Student: The target is a DUF1508 domain-containing protein from a viral metagenome, possibly just one domain: MTNNYKQKWHRVKIEGFFCYSLKISENFIFQIEPTNDGEYLIWFAAHGWLHEFLVVKSFKSAKSICNEIAIIIKNIRKIK

The starting antibody Fv is: VH: QVQLVQSGAEVKKPGASVKVSCKASGYTFTDSVMHWVRQAPGQRLEWMGWIGLRLGSTRYSQKFQDRVTITRDTSTTTAYMELSSLRSEDTAVYYCALPSRSLDSNEMGIWGQGTMVTVSS VL: DIVMTQSPDSLAVSLGERATINCKSSQSVFYEPFNQNLLAWYQQKPGQPPNLLIYWASTRVSGVPDRFSGSGSGTDFTLTISSLQAEDVAVYYCHQNLYDPLTFGGGTKVEIK

Co-folded model of the target and the binder:
Amino acid sequence: MTNNYKQKWHRVKIEGFFCYSLKISENFIFQIEPTNDGEYLIWFAAHGWLHEFLVVKSFKSAKSICNEIAIIIKNIRKIK
Amino acid sequence: QVQLVQSGAEVKKPGASVKVSCKASGYTFTDSVMHWVRQAPGQRLEWMGWIGLRLGSTRYSQKFQDRVTITRDTSTTTAYMELSSLRSEDTAVYYCALPSRSLDSNEMGIWGQGTMVTVSS
Amino acid sequence: DIVMTQSPDSLAVSLGERATINCKSSQSVFYEPFNQNLLAWYQQKPGQPPNLLIYWASTRVSGVPDRFSGSGSGTDFTLTISSLQAEDVAVYYCHQNLYDPLTFGGGTKVEIK
């Protein structure tokens, strides 16, 4: 399970920044957005509703967290 | 159902600051983003920024980045928008707005009544 | 900034007739993760805040009359009022919610002819 879980990130350029989205399913999406303080806000979208999930200091950490959670969600759904 | 009630109209001189409040009543203040949007008389709506109500993260329009501060107080379910170094061009109605939980979208479905700010020399 | 261009600036339509409002964005507002165009239509009457009518280009908010419909994709969008009523006299704005800064069109004033 170490490196076979590639996640397809969608990139959108906004005023010189990139915002990134990870679609886990039609109903579950992570979005990463830079903040005014130079941090990164992770949104979790569930059924169209955006929920503030977490703020982290680096983009790499934001992606890593989202990727790991996506793996967990996909594995749980497959078990069922 | 969420209602947004804003502070009353303000008259300011150029160079002053204004702080508009937006009190949310109803439900979860911490599970949404609040936008601030203004409208000068006879002009289009202009987005100023948003604040994430749970974590307090902000995003400002580049036009306002150096003059606007958006904050919130979760204990009073109130958000604030402060605009400094006011000019006559800042005369506008200022709105707070939220996405509606009944929609599948992040569009602004719930709006405050608006706060008129007049900047006159 | 994404420029939202509405046409016409104003529109006079007889009661019961069709009103058509166009909106063009300077860039595509299609957001692939949602598989949706992040384009909305707002109605604003004098002295009132905007009222959301349509989101995702064509999805009507619950309670909005069936005579309001949205269509289009990418950069070109249309709001249609199939049978204009007196209470539909307002200014209509398109809005994109994909790119910061979020931007609105210049508005289209709809009047009774």

How does it sit?

Tutor: The heavy chain (HC) covers target W43, W49 and E52, while the light chain (LC) lies along V12 to I14. Residues marked HC or LC are the binder's, numbered sequentially along each chain; unmarked ones are the target's. All structures and binding verdicts here are predictions from a modeled interface, not measurements.

Student: The first step is HC S57R, HC R101P and LC F34Y. The serine grazes T35, the arginine rests on W49 and the phenylalanine on I29. Does it help, hurt or do neither?

Tutor: It is predicted to hurt. No reliable pose emerges to explain why.

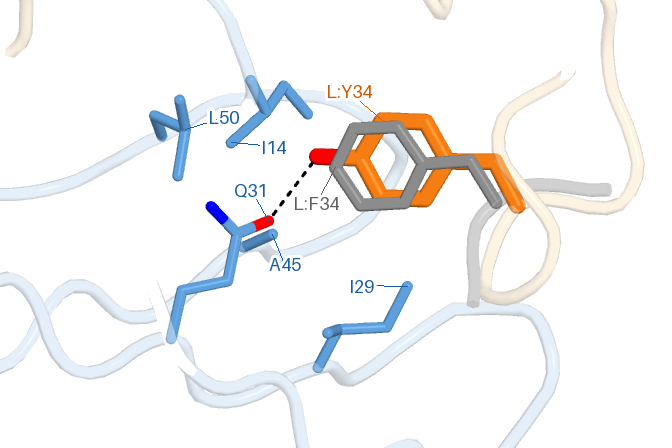
LC F34Y near target I29, Q31 and A45, with the old side chain gray, the new orange and the target blue. Only one of the repeated predictions is pictured each time, with dashes for its possible hydrogen bonds; the text follows the consensus of the predictions, so the two can differ.

Student: Next come HC L55M, HC S57R, HC R101Y and LC Y99R. HC L55 lies against E52 and L54, and LC Y99 along V12 to I14. How does binding look?

Tutor: Poor; predicted binding deteriorates. The pose is uncertain, so the cause is too.

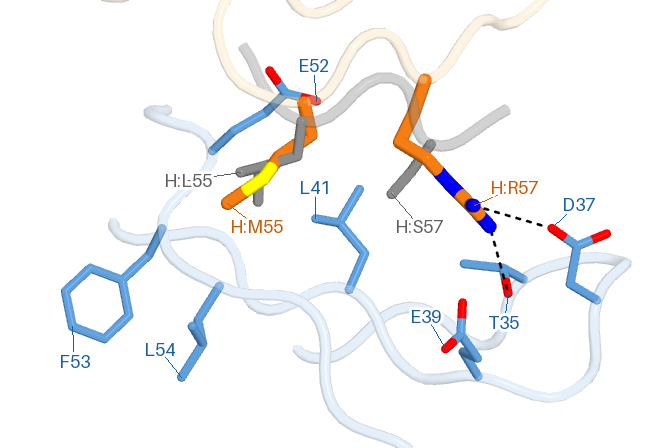
HC L55M and HC S57R near target E39, E52 and L54.

Student: Would HC S57R, LC D100L and LC P101I improve on the start? LC D100 touches I14 and sits near E33; LC P101 touches E15.

Tutor: Yes, a large predicted improvement, and all three carry forward. HC R57 salt-bridges E39 and meets T35 and V55. LC L100 packs against W43 and L50, and LC I101 adds I14. Replacing a repelled acid with hydrophobic packing probably helps, though the swaps share the credit.

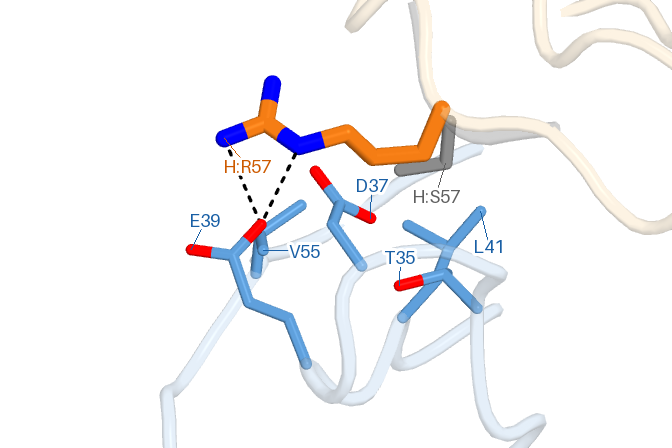
HC S57R near target T35, E39 and V55.

Student: Do HC R59Q, HC N106S and LC F34Y improve binding? HC R59 salt-bridges E33, HC N106 touches G48 and L50, and LC F34 meets I29, A45 and G48.

Tutor: Yes, predicted binding goes up, making this the best design so far. HC Q59 meets F17 and T35 and hydrogen-bonds to P34's backbone, perhaps outweighing the lost salt bridge. The other two positions lose contacts.

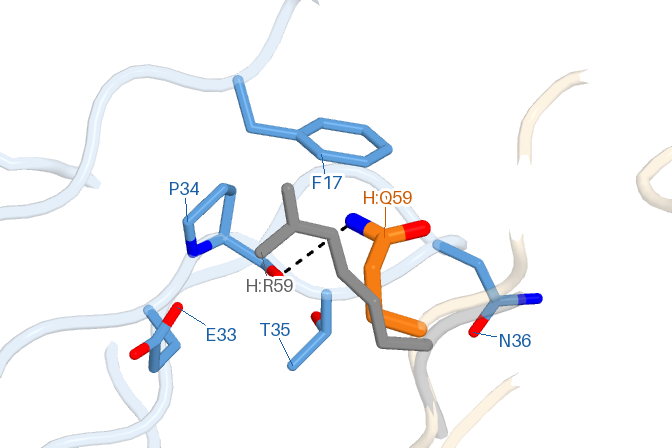
HC R59Q near target F17, E33 and P34.

Student: Rate HC T30S, HC G52I and HC L55F. The threonine and glycine skim E52; the leucine lies against E52, L54 and V55.

Tutor: They hurt badly in the prediction, with no dependable pose. The added bulk might crowd the loop against E52.

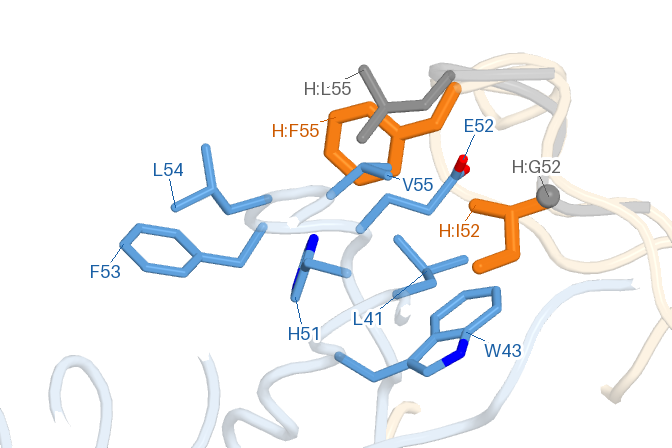
HC L55F and HC G52I laid onto the earlier pose, near target W43, E52 and L54.

Student: How do HC R54S, LC Y31F and LC I101V look? The arginine and tyrosine hydrogen-bond to E52 and Q31 respectively; the isoleucine touches I14 and F17.

Tutor: Very poor; modeled binding drops sharply. Their packing largely survives, but one hydrogen bond to E52 and the one to Q31 vanish, which may explain it.

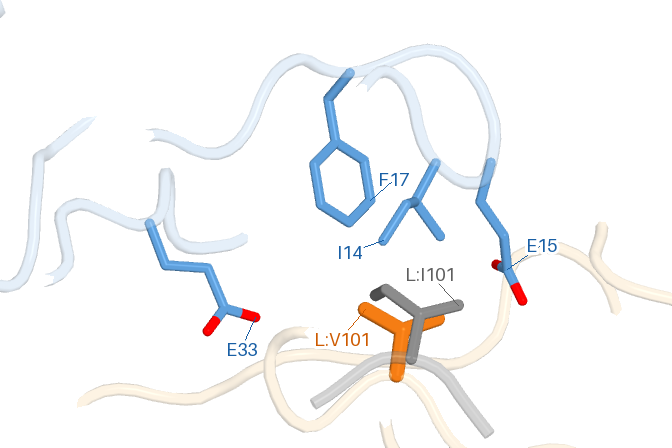
LC I101V near target I14, E15 and F17.

Student: Would HC S32R, HC S100V and LC Y99Q be an upgrade? Both serines brush W49. LC Y99 now spans V12, I14, C19, Y20 and Q31 and hydrogen-bonds to S21.

Tutor: No, a major predicted setback. HC R32 reaches W49, but the other two hold no stable contact. Glutamine probably cannot replace the ring's broad surface.

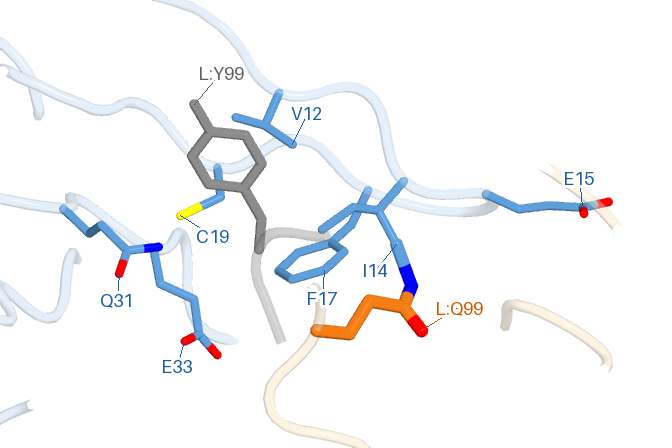
LC Y99Q near target V12, I14 and C19.

Student: Do HC D104K, HC S106N, HC M108I and LC E32D improve binding? HC D104 grazes H47 and G48, HC S106 grazes L50, HC M108 has no lasting contact, and LC E32 touches H10.

Tutor: Yes, predicted binding rises, and all four are kept. LC D32 hydrogen-bonds to H10, HC N106 regains L50, and LC Q27 bonds to K13's backbone. These plausibly contribute; the other two swaps make little or no contact.

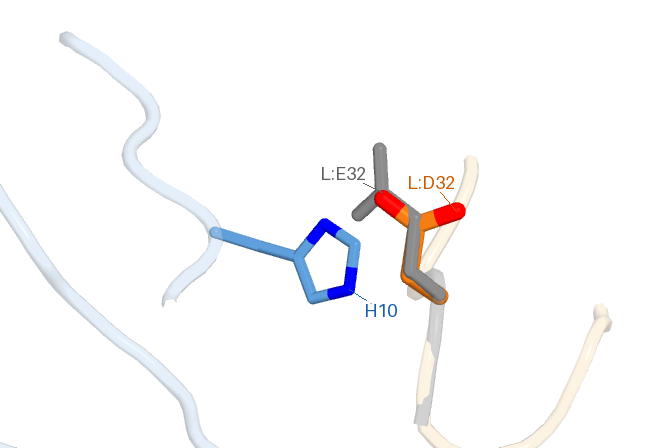
LC E32D beside target H10.

Student: Rate HC R57T, HC Q59R and LC L100D. The old residues hold E39, the F17 and P34 area, and W43 and L50, respectively.

Tutor: They are predicted to hurt. HC T57 touches T35 and L41 without the salt bridge, HC R59 keeps only its P34 bond, and LC D100 faces E33. Lost packing and poorer charge matching are likely causes.

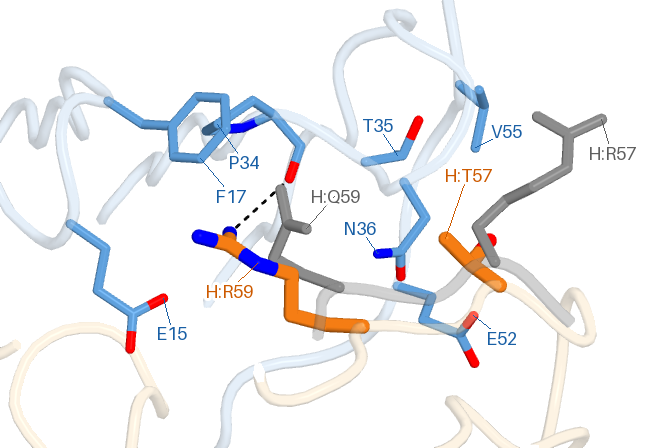
HC Q59R and HC R57T near target F17, P34 and T35.

Student: How about HC R57S, HC N106V, LC D32T and LC Y99K, whose old residues touch E39, L50, H10 and the V12 patch, respectively?

Tutor: Very poor; expected binding falls steeply. Several contacts are disturbed at once, and no trustworthy pose tells them apart.

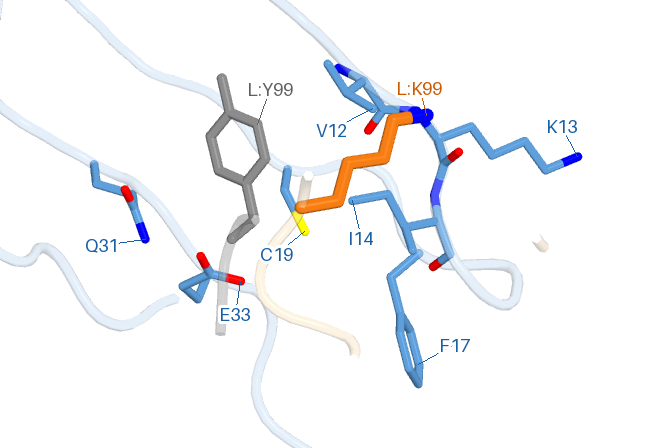
LC Y99K laid onto the earlier pose, near target V12, I14 and C19.

Student: Would HC S32H, HC P99A, LC D32Q and LC Y99Q beat the best design so far? The HC pair sits by W49, the LC pair by H10 and V12.

Tutor: No, a large predicted setback, without a clear pose. Losing the tyrosine is again a suspect.

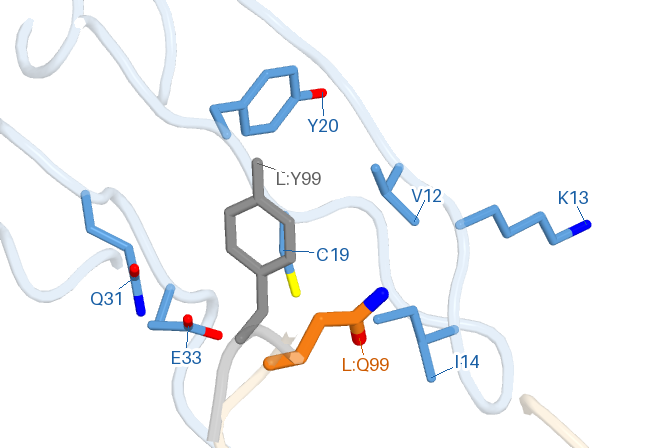
LC Y99Q laid onto the earlier pose, near target V12, I14 and Y20.

Student: Do HC T58S, LC D32R and LC Y99S improve binding? HC T58 hydrogen-bonds to N36, LC D32 to H10 and LC Y99 to S21.

Tutor: No, predicted binding is far worse. LC R32 still bonds to H10, but HC S58 releases N36 and LC S99 touches only I14, so those two look likelier causes.

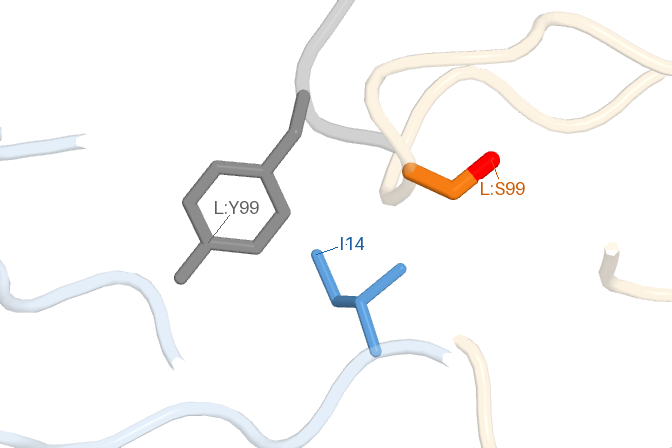
LC Y99S beside target I14, with the old binder laid onto the new pose.

Student: Rate HC Q59R, LC L100D and LC I101P. The glutamine and isoleucine share F17; the leucine covers W43 and L50.

Tutor: They hurt greatly in the model. HC R59 regains the E33 salt bridge, but LC D100 puts a like charge near E33, and LC P101 touches only E15. The salt bridge apparently cannot repay the lost hydrophobic packing.

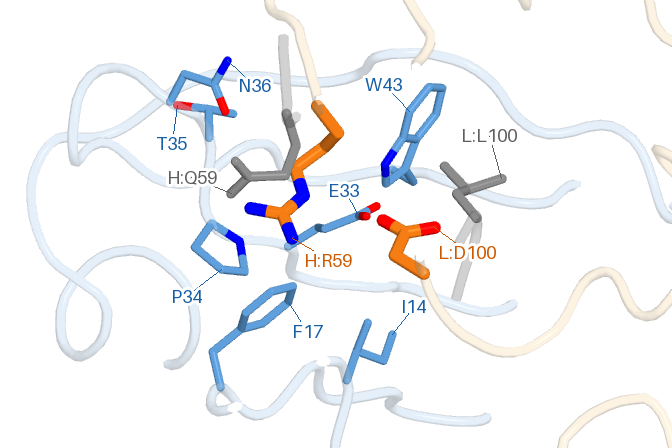
HC Q59R and LC L100D near target F17, E33 and W43.

Student: How do HC S105G, LC P33D and LC Y99M look? The serine skims G48, the proline meets S21, K23 and I29, and the tyrosine spans V12 to Q31.

Tutor: Very poor; predicted binding declines sharply. LC D33 trades packing for hydrogen bonds to H10 and S21. LC M99 keeps V12, I14 and C19 but loses S21 and Q31, hinting that hydrophobicity alone is insufficient there.

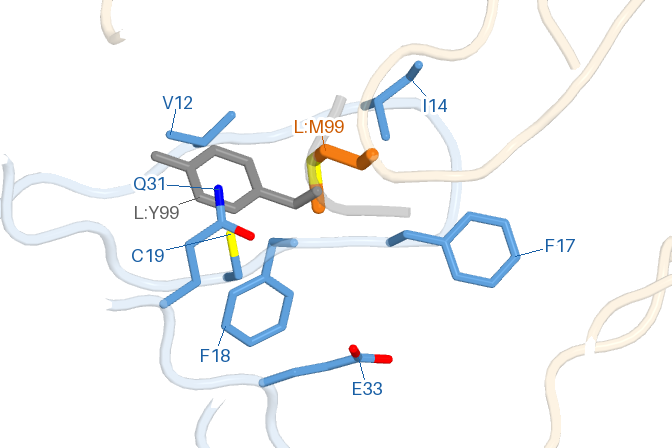
LC Y99M near target V12, F17 and C19.

Student: Would HC L55R, LC P33W and LC L100H be an upgrade? The old residues touch L54 and V55, I29, and W43 and L50, respectively.

Tutor: No, a severe predicted setback with no convincing pose. These hydrophobic spots may tolerate added polarity or bulk poorly.

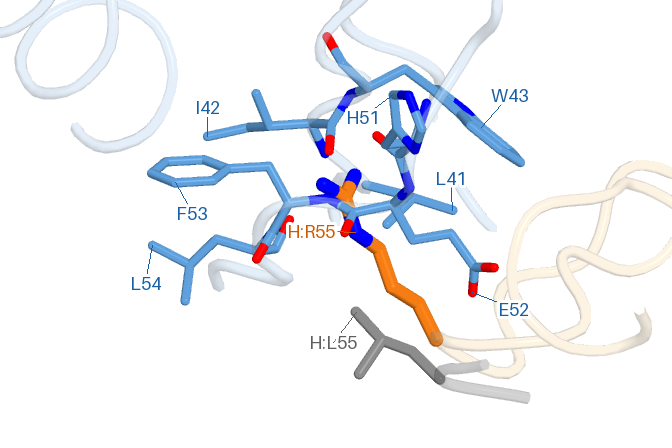
HC L55R laid onto the earlier pose, near target E52, F53 and L54.

Student: Do HC L53Y, LC D32E and LC P33E improve binding? HC L53's backbone bonds to E52, LC D32 holds H10, and LC P33 meets K23 and I29.

Tutor: No, expected binding is much worse. The pose is unreliable, though losing proline might loosen the loop.

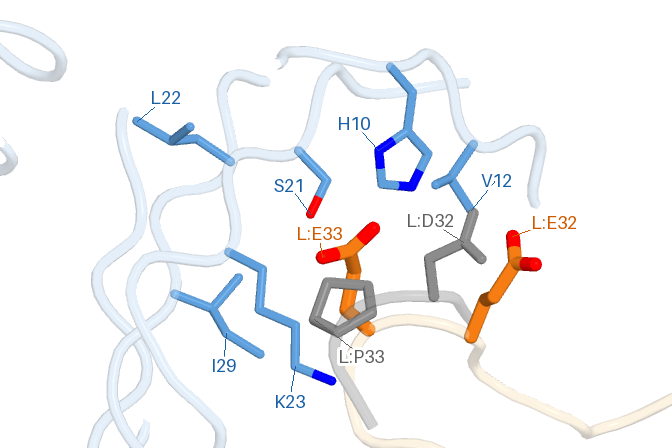
LC P33E and LC D32E near target H10, K23 and I29.

Student: Rate HC V33I, LC D32E and LC L100R. The valine and leucine both touch W43; the aspartate bonds to H10.

Tutor: They are predicted to hurt. HC I33 and LC R100 keep W43, and the arginine adds bonds to E33 and Q31. However, the H10 hydrogen bond and HC T58's backbone bond to N36 disappear, possibly outweighing those gains.

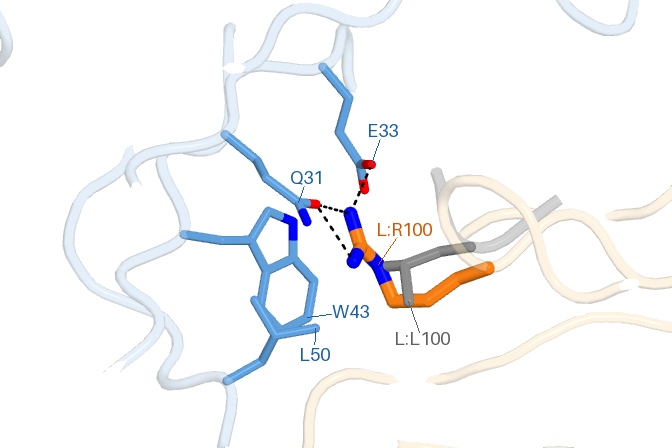
LC L100R near target Q31, E33 and W43.

Student: How do HC R54Q, HC Q59Y and LC L98K look? The old residues contact E52, F17 and P34 to N36, and I14, respectively.

Tutor: Very poor; modeled binding falls a long way. HC Q54 preserves the E52 contacts, but HC Y59 keeps only F17 and LC K98 merely brushes V12 and I14, so those losses probably matter more.

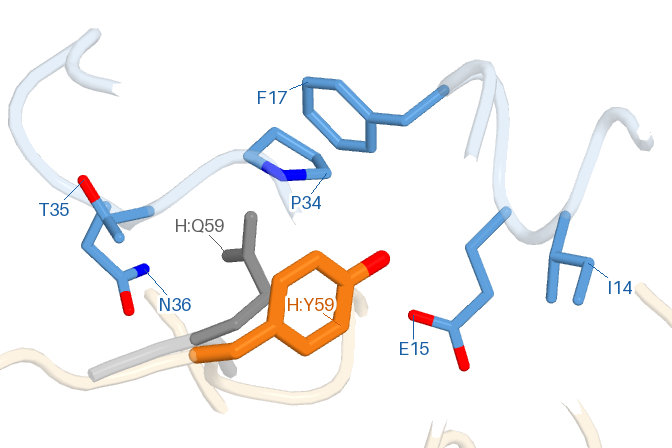
HC Q59Y near target F17, P34 and N36.

Student: Which design comes out best?

Tutor: The one from step eight, predicted to bind far better than the start, in a confident pose. It carries HC S57R, R59Q, D104K and M108I, plus LC E32D, F34Y, D100L and P101I: VH: QVQLVQSGAEVKKPGASVKVSCKASGYTFTDSVMHWVRQAPGQRLEWMGWIGLRLGRTQYSQKFQDRVTITRDTSTTTAYMELSSLRSEDTAVYYCALPSRSLKSNEIGIWGQGTMVTVSS VL: DIVMTQSPDSLAVSLGERATINCKSSQSVFYDPYNQNLLAWYQQKPGQPPNLLIYWASTRVSGVPDRFSGSGSGTDFTLTISSLQAEDVAVYYCHQNLYLILTFGGGTKVEIK

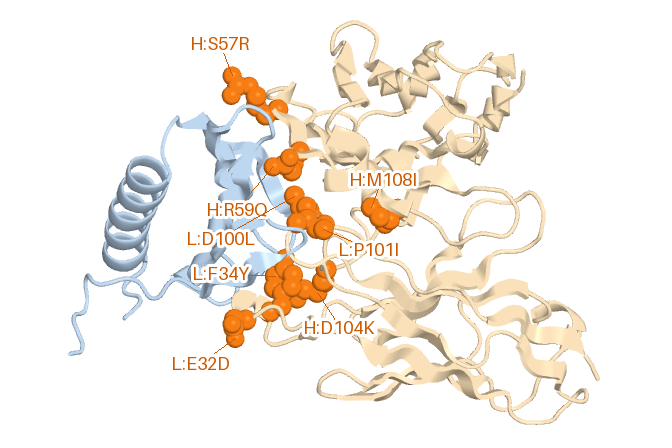
The final complex, target pale blue and binder pale orange, with side chains that differ from the start as orange spheres.

Student: What does this target want from a binder?

Tutor: The predictions favor hydrophobic cover with well-placed polar bonds, though swaps always came in groups, so individual roles are inferred. That means tyrosine at LC 99 across V12, I14 and S21, leucine at LC 100 on W43 and L50, and isoleucine at LC 101 on I14 and F17. LC P33 covers I29, HC W50 covers L41 and W43, and HC L55 covers L54 and V55.

Among polar contacts, they favor HC R57 for E39, HC Q59 for P34, HC T58 for N36, LC D32 for H10, and backbone bonds from HC 53 to 55 to E52. They disfavor an acid at LC 100 near E33, replacing LC Y99 or LC P33, and extra bulk around HC 52 to 55.